The target was a DUF4468 domain-containing protein from Chitinophagaceae, or possibly one domain of it. Its binding site lay mostly along beta strands, where aromatic and aliphatic side chains sat among charged ones, with several loops at the edges.

Target sequence: MKHLILLLLPLAIYNEAAAQKKLKMDVIKESGDTIWSTSEQRIYIQAGGPKAVGDYLKTTVLKTKAGYSLGLEIQTGRTNTFTIGRGAAADIELIDGTIVTLQSNSDNASRISRLNYGCYIFAYYRVDAGAFKQLQASPVKMIRIHASIGNMDYQIREKFSEAIQEQLIRISQKE

The starting binder was a helical minibinder of 76 residues: MSEEEKEEEKEVKEASKLLEEVAKNKDDPEKYQEAIKKLQDFIRSAPELRENSLLLSFLFQEAGVSFDPVYDELRR

The predicted pose of the binder on its target:
């Protein structure tokens, strides 16, 4: 009885996860321009301690007339602020062994949240045609973010490894 | 398009208008603060847009407007 229930639970969880893999697309017109955005995906989660928030990494892919961008929202339990400057690298190591290096398109500064005892930063990385093709072709193994305080490395668990790939595939189906 | 997606599209379109008003008034402190206040009030009441913080932050960046005024509201 318990073994059958346990087998059914993973199947039910899998079905809900598959339904939740649908990517939300937003069509935005402002002044005649269209912006496409995938839904956000949280691809890295690490639990925090008693006086520190956990770490996470959220991702989205955006499409504008200027091209594609990879958006990252980064939370960390660090108490010191930091920056991700224009041109700073993000190295995305793929499972196939390829390393795709993206560059930040803006100067970004982290903020300390009074509510959560952590730092948050938003950063956007240009995705050119070559990077788009490579990132679409393989799941992600690791992401390295170059920041003012050094590199921040995120090992991506298998269950999140396809998130960026799926976002890129989904957004490429829009003109 | 789901009802949630249609609502978010309306919210983003309105937020974009409010962001343009903020950007237009950078050199007029009184009008700038009024525009910022309107933007803050709108985002506070925009349930779908609040859940898409990366898109919202991108809109601010595209408009050249600081995200700081609304940042903590998105973190709750």
């Amino acid at each position: 009885m318990k073994h059958l229930i346990l087998l059914l639970l993973p199947l039910a969880i899998y079905n809900e996860a598959a339904a939740q893999k649908k990517l939300k697309m937003d069509v935005i017109k402002e002044s005649g321009d269209t912006i496409w955005s995938t839904s956000e995906q949280r691809i890295y989660i690490q639990a925090g301690g008693p006086k520190a928030v956990g770490d996470y990494l959220k991702t989205t892919v955006l499409k504008t007339k200027a091209g594609y961008s990879l958006g990252l929202e980064i939370q960390t339990g660090r108490t010191n602020t930091f920056t991700i400057g224009r041109g700073a690298a993000a190295d995305i190591e793929l499972i196939d062994g390829t390393i795709v290096t993206l560059q930040s398109n803006s100067d970004n500064a982290s903020r300390i949240s009074r509510l959560n005892y952590g730092c948050y930063i938003f950063a956007y990385y240009r995705v050119d045609a070559g990077a788009f093709k490579q990132l679409q072709a393989s799941p992600v193994k690791m992401i390295r973010i170059h920041a003012s305080i050094g590199n921040m490395d995120y090992q991506i668990r298998e269950k999140f490894s396809e998130a960026i790939q799926e976002q890129l595939i989904r957004i490429s189906q829009k003109e | 398009m789901s009802e949630e997606e249609k609502e978010e599209e309306k919210e983003v379109k309105e937020a974009s208008k409010l962001l343009e008003e903020v950007a237009k008034n950078k050199d007029d402190p009184e009008k700038y603060q009024e525009a910022i206040k309107k933007l803050q009030d709108f985002i506070r009441s925009a349930p779908e847009l609040r859940e898409n913080s990366l898109l919202l932050s991108f809109l601010f960046q595209e408009a050249g407007v600081s995200f700081d005024p609304v940042y903590d509201e998105l973190r709750r």

The structures here were computed, and each verdict on binding came from a prediction about the interface, never from a measurement.

At the start, the binder's third helix lay across the target's strands, with L54 and F58 against the sheet and S53, S57 and Q61 supplying hydrogen bonds. Its fourth helix reached target R111 and Y120, while E8 on its first helix paired with target K24. Each round altered the working design, meaning the best one so far, and was judged against it.

The first round tried L54E in the binder's third helix, and predicted affinity was far lower. The leucine had nestled among target T59, T60, G71, L72, F122 and Y124 and against E40, K58 and E73, while its backbone hydrogen-bonded to E40 and Y124. With glutamate, no reliable binding arrangement emerged. Burying a negative charge close to two target glutamates was probably costly, as was giving up the leucine's nonpolar surface.

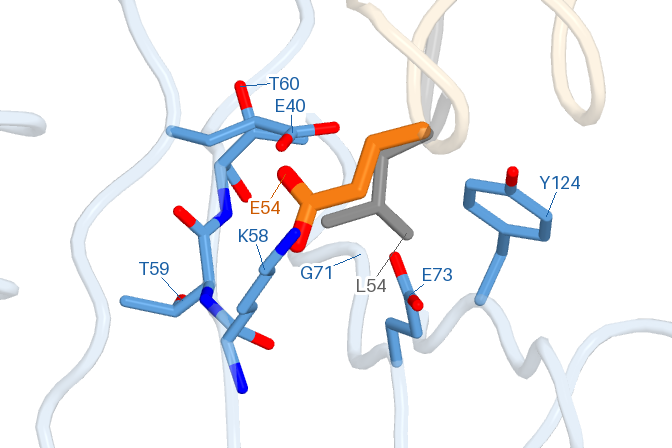
L54E, laid onto the earlier design's pose near target E40, K58, T60, E73 and Y124, with the old side chain in gray, the new one in orange and target residues in blue. In every panel, a dashed line is a polar contact in that particular model; the text follows the consensus of the predictions, so the two can differ.

L54F, at the same position, was predicted to be very harmful. Phenylalanine kept the side chain hydrophobic, yet this variant could not be placed on the target with confidence either. A rigid, flat ring may not fit a space that accommodates leucine's smaller, branched tip, which suggested that shape mattered here as well as greasiness. L54 stayed.

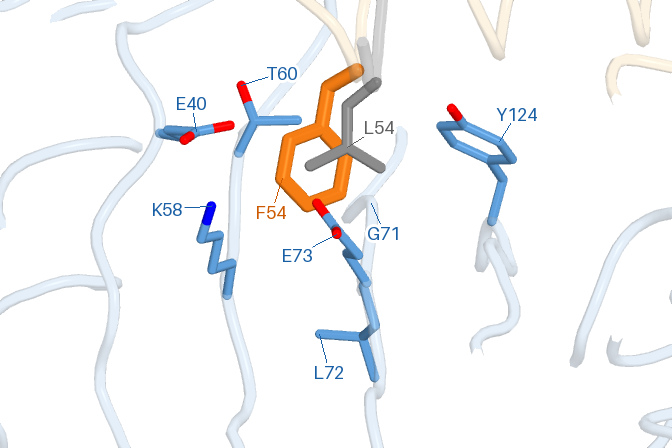
L54F beside target E40, K58, T60, G71, L72, E73 and Y124.

Next came V12I in the first helix, and the result was expected to be a much stronger binder. Valine had made no consistent contact, whereas isoleucine, one carbon larger, reached target D26. Elsewhere, binder S53 lost a hydrogen bond to target E40, and binder Y71 and R75 stopped resting against target R111 and Y120, respectively. The extra reach may have helped seat the first helix, though these contacts hardly explained so large a gain. V12I entered the working design.

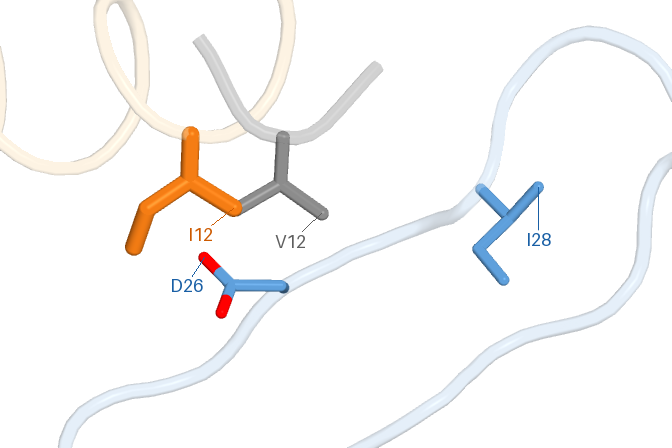
V12I with target D26 and I28.

One turn earlier on that helix, E8Y gave a far lower predicted affinity. The glutamate had lain against target K24 and formed a salt bridge with it. Tyrosine instead leaned on target D26 and hydrogen-bonded to it. Binder S53 regained its bond to target E40, while binder E20 lost touch with target E30. The new interactions apparently could not replace the charge pair, so E8 was retained.

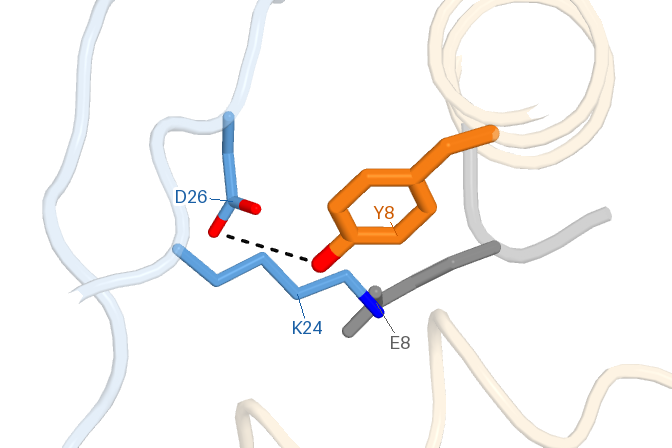
E8Y with target K24 and D26.

E4D, near the binder's N terminus, was predicted to be harmless but no help. Neither the glutamate nor the shorter aspartate held a lasting contact with the target, and the negative charge was preserved, so little changed at the interface. The substitution was not adopted.

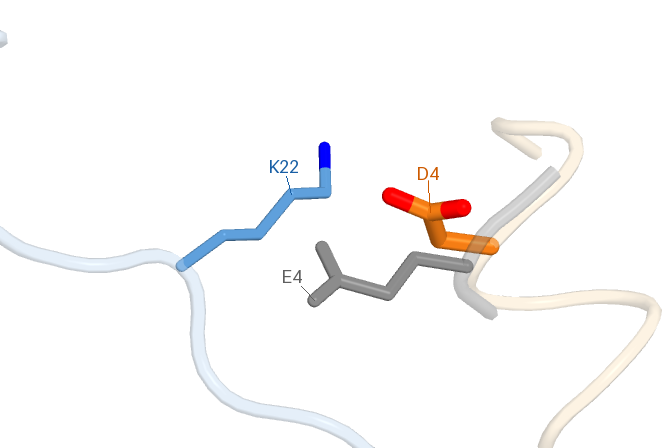
E4D with target K22.

With E51Y, at the start of the third helix, the design was expected to be a much weaker binder. The glutamate had only grazed target K24 and E40, and the tyrosine only grazed E40. Losing an acid near K24 might have played a part, but such faint contacts did not account for the size of the drop. E51 remained.

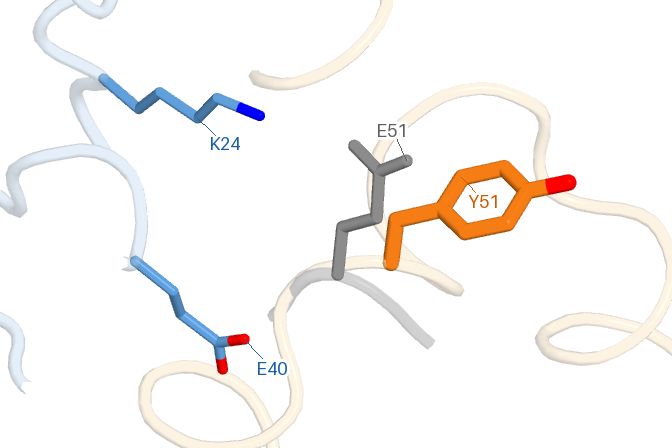
E51Y with target K24 and E40.

The following round combined L54R with D68E in the fourth helix, and predicted affinity fell sharply. Before the change, L54 had filled its hollow on the sheet and D68 had formed a salt bridge with target R111. Afterward there was no trustworthy pose to inspect. The long, charged arginine was the natural suspect, given the earlier results at position 54, but this round could not separate the two substitutions. The pair was discarded.

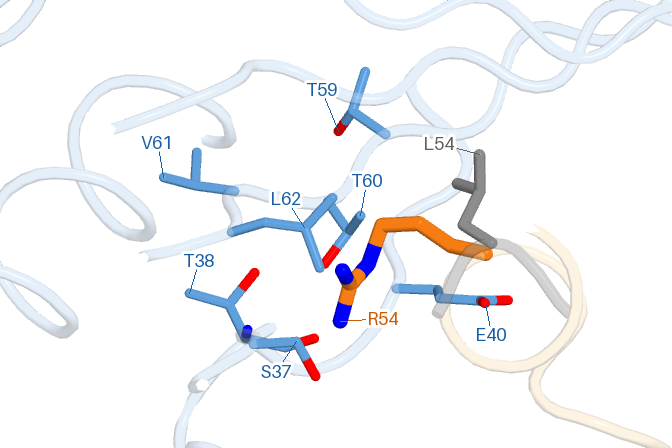
L54R, laid onto the earlier design's pose, near target S37, E40, T59, T60 and L62.

S57G, in the third helix, left predicted affinity about where it was. Serine had touched target F122 and hydrogen-bonded to Y124, and glycine merely brushed both. Meanwhile binder Y71 regained contact with target R111, binder D72 gained a hydrogen bond to target S113, and binder E20 parted from target E30. Either the serine contributed little or these shifts made up for it. The working design kept S57.

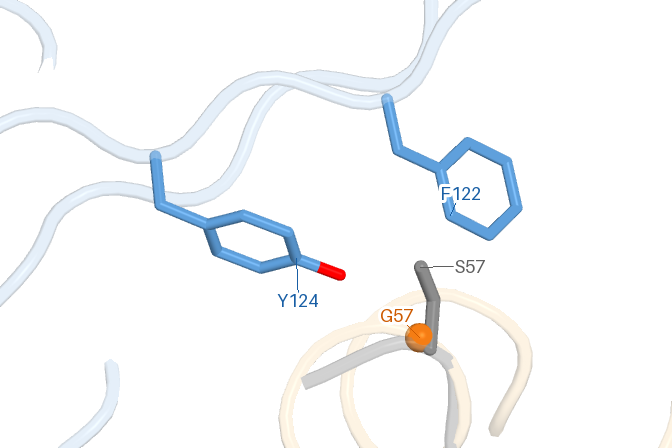
S57G with target F122 and Y124.

L54A was predicted to be severely harmful. Alanine preserved the backbone hydrogen bonds to target E40 and Y124, but its methyl group touched only T60 and F122, leaving most of the leucine's contacts unmade. Binder S53 also lost its bond to target E73, and new contacts from binder L55, D68 and D72 did not rescue the design. Taken together, the variants suggested that this hollow needed filling with a nonpolar side chain of just the right size and shape, and L54 was kept.

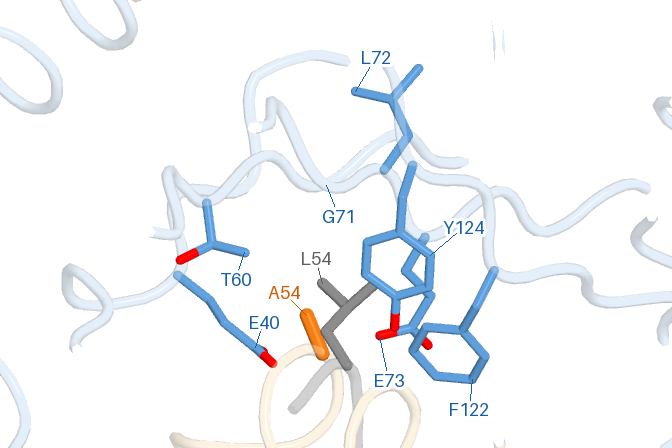
L54A with target E40, T60, G71, L72, E73, F122 and Y124.

The substitution N52K, early in the third helix, was predicted to be helpful. Asparagine had skimmed target K24 and E40, and lysine only skimmed E40. Nearby, binder L55 gained a backbone hydrogen bond to E40 and moved off target S37. A positive charge may suit the neighborhood of the target's acidic D26 and E40, although the lysine showed no salt bridge in this round. N52K joined V12I in the working design.

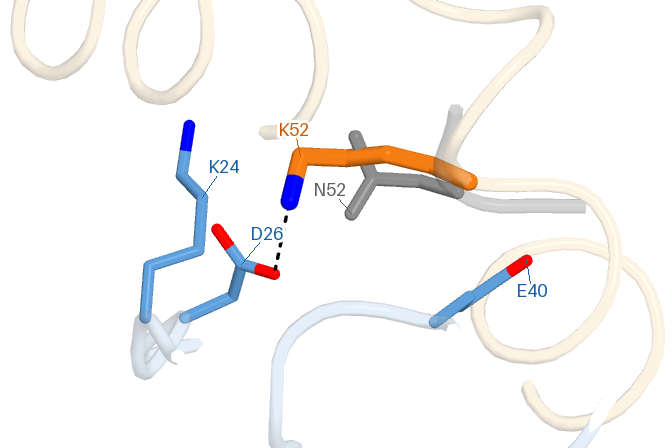
N52K with target K24, D26 and E40.

Next door, S53T made no real difference to predicted affinity. Like serine, threonine hydrogen-bonded to target K58 and E73, bonded through its backbone to E40 and rested against F122. Binder I12 also picked up contact with target D26. The shared hydroxyl seemed to do the work, with the added methyl group merely tolerated, and serine stayed.

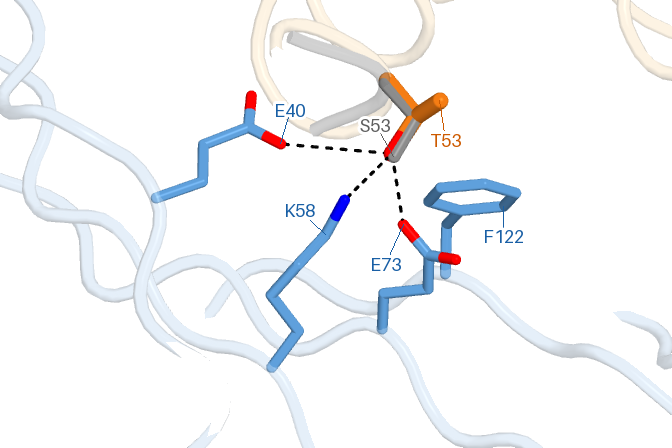
S53T with target E40, K58, E73 and F122.

E4G was expected to bind about as well as the working design. Position 4 had no persistent contact before or after. Glycine removes the charge and tends to loosen a helix, but so close to the end of the chain that probably mattered little. It was not carried forward.

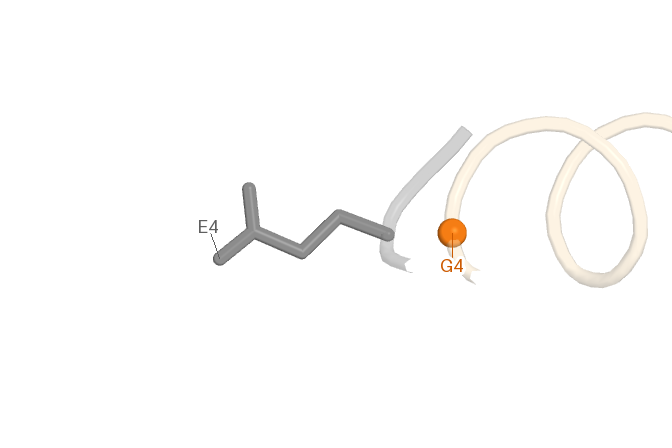
E4G, with no target residue close enough to be drawn.

S66D, in the loop before the fourth helix, was then paired with D68E, and predicted affinity was higher. S66 had made no regular contact, while D68 had held the salt bridge to target R111. Now D66 formed that bridge, and E68 still lay against the arginine. Farther away, binder E4 gained a salt bridge to target K24, and binder E8 came close to the like-charged target D26. Two acids around R111 may have suited it better than one, but neither substitution could be credited alone. Both were carried forward.

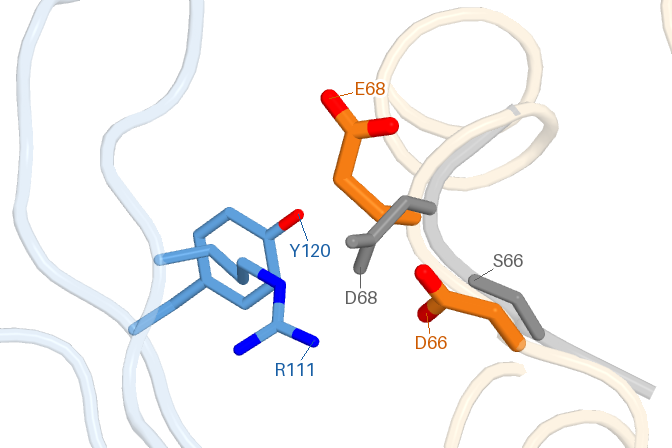
S66D and D68E with target R111 and Y120.

E73K, in the binder's fourth helix, was predicted to be harmful. Neither side chain engaged the target steadily. However, the neighboring binder D72 lost its hydrogen bonds to target S113 and the backbone of R114, and binder L55 left target D26, while binder Y71 gained a bond to the target's own E73. The charge reversal may have unsettled this helix near the target's arginine-bearing loop, an indirect effect at most. The glutamate was kept.

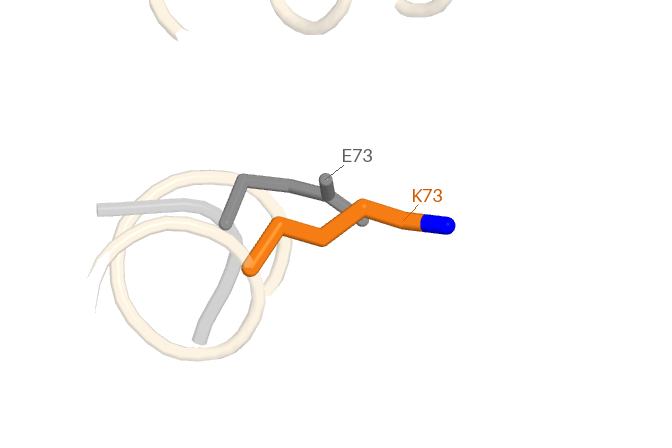
Binder E73K, with no target residue near enough to be drawn.

Together, E4Q in the first helix and F67Y in the loop were predicted to be neutral. Glutamine gave up the salt bridge that E4 had acquired with target K24, while tyrosine lay against target F122 just as phenylalanine had. Binder K52 and R76 also lost contact with target D26 and L115, respectively. Both substitutions may have been minor, or their effects may have canceled. Neither was adopted.

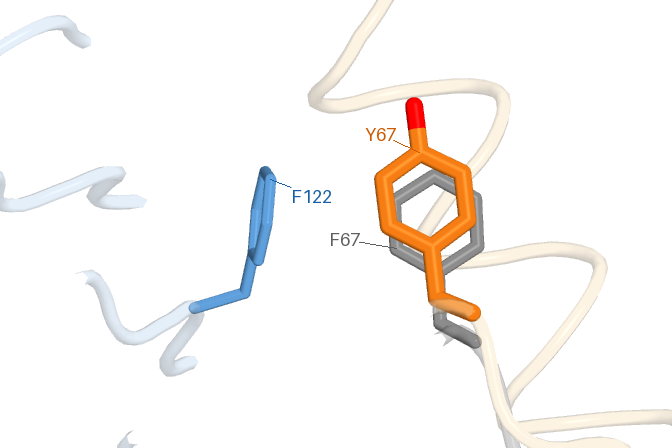
F67Y with target F122.

The best design overall carried V12I, N52K, S66D and D68E, and it was expected to be a much stronger binder than the starting one: MSEEEKEEEKEIKEASKLLEEVAKNKDDPEKYQEAIKKLQDFIRSAPELREKSLLLSFLFQEAGVDFEPVYDELRR

In its confidently modelled complex, binder I12, L55 and L59 gathered on target I28, and binder K52 formed a salt bridge with target D26.

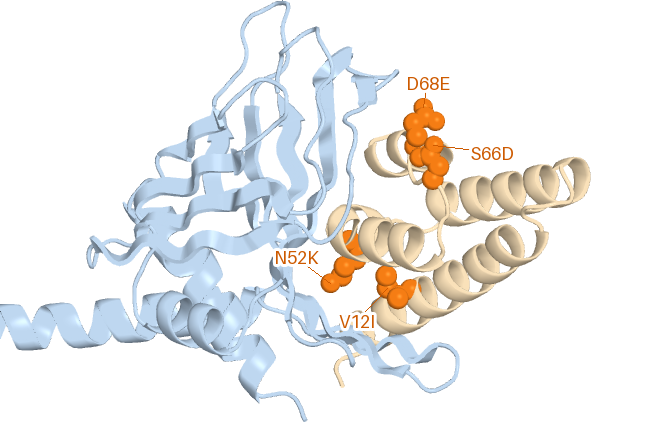
The whole final complex, with the target in pale blue, the binder in pale orange and the side chains that differ from the start as orange spheres.

For this target, the predictions favored an interface centered on leucine at binder position 54, seated among target T60, G71, L72, F122 and Y124. Smaller, aromatic and charged replacements all fared badly there. Around it, a hydroxyl at binder position 53 served target K58 and E73, and an aromatic ring at 67 lay on target F122. Binder F58 and Y71 also covered the sheet, though they were never varied.

At the edges, the predictions favored isoleucine over valine at binder position 12, glutamate at 8 facing target K24, lysine at 52 near target D26, and acids at 66 and 68 together around target R111. Binder positions 4 and 57 tolerated the changes tried. The substitutions to avoid, besides those at 54, were tyrosine in place of the binder's E8 or E51 and lysine in place of its E73, even though the latter two positions made little or no direct contact.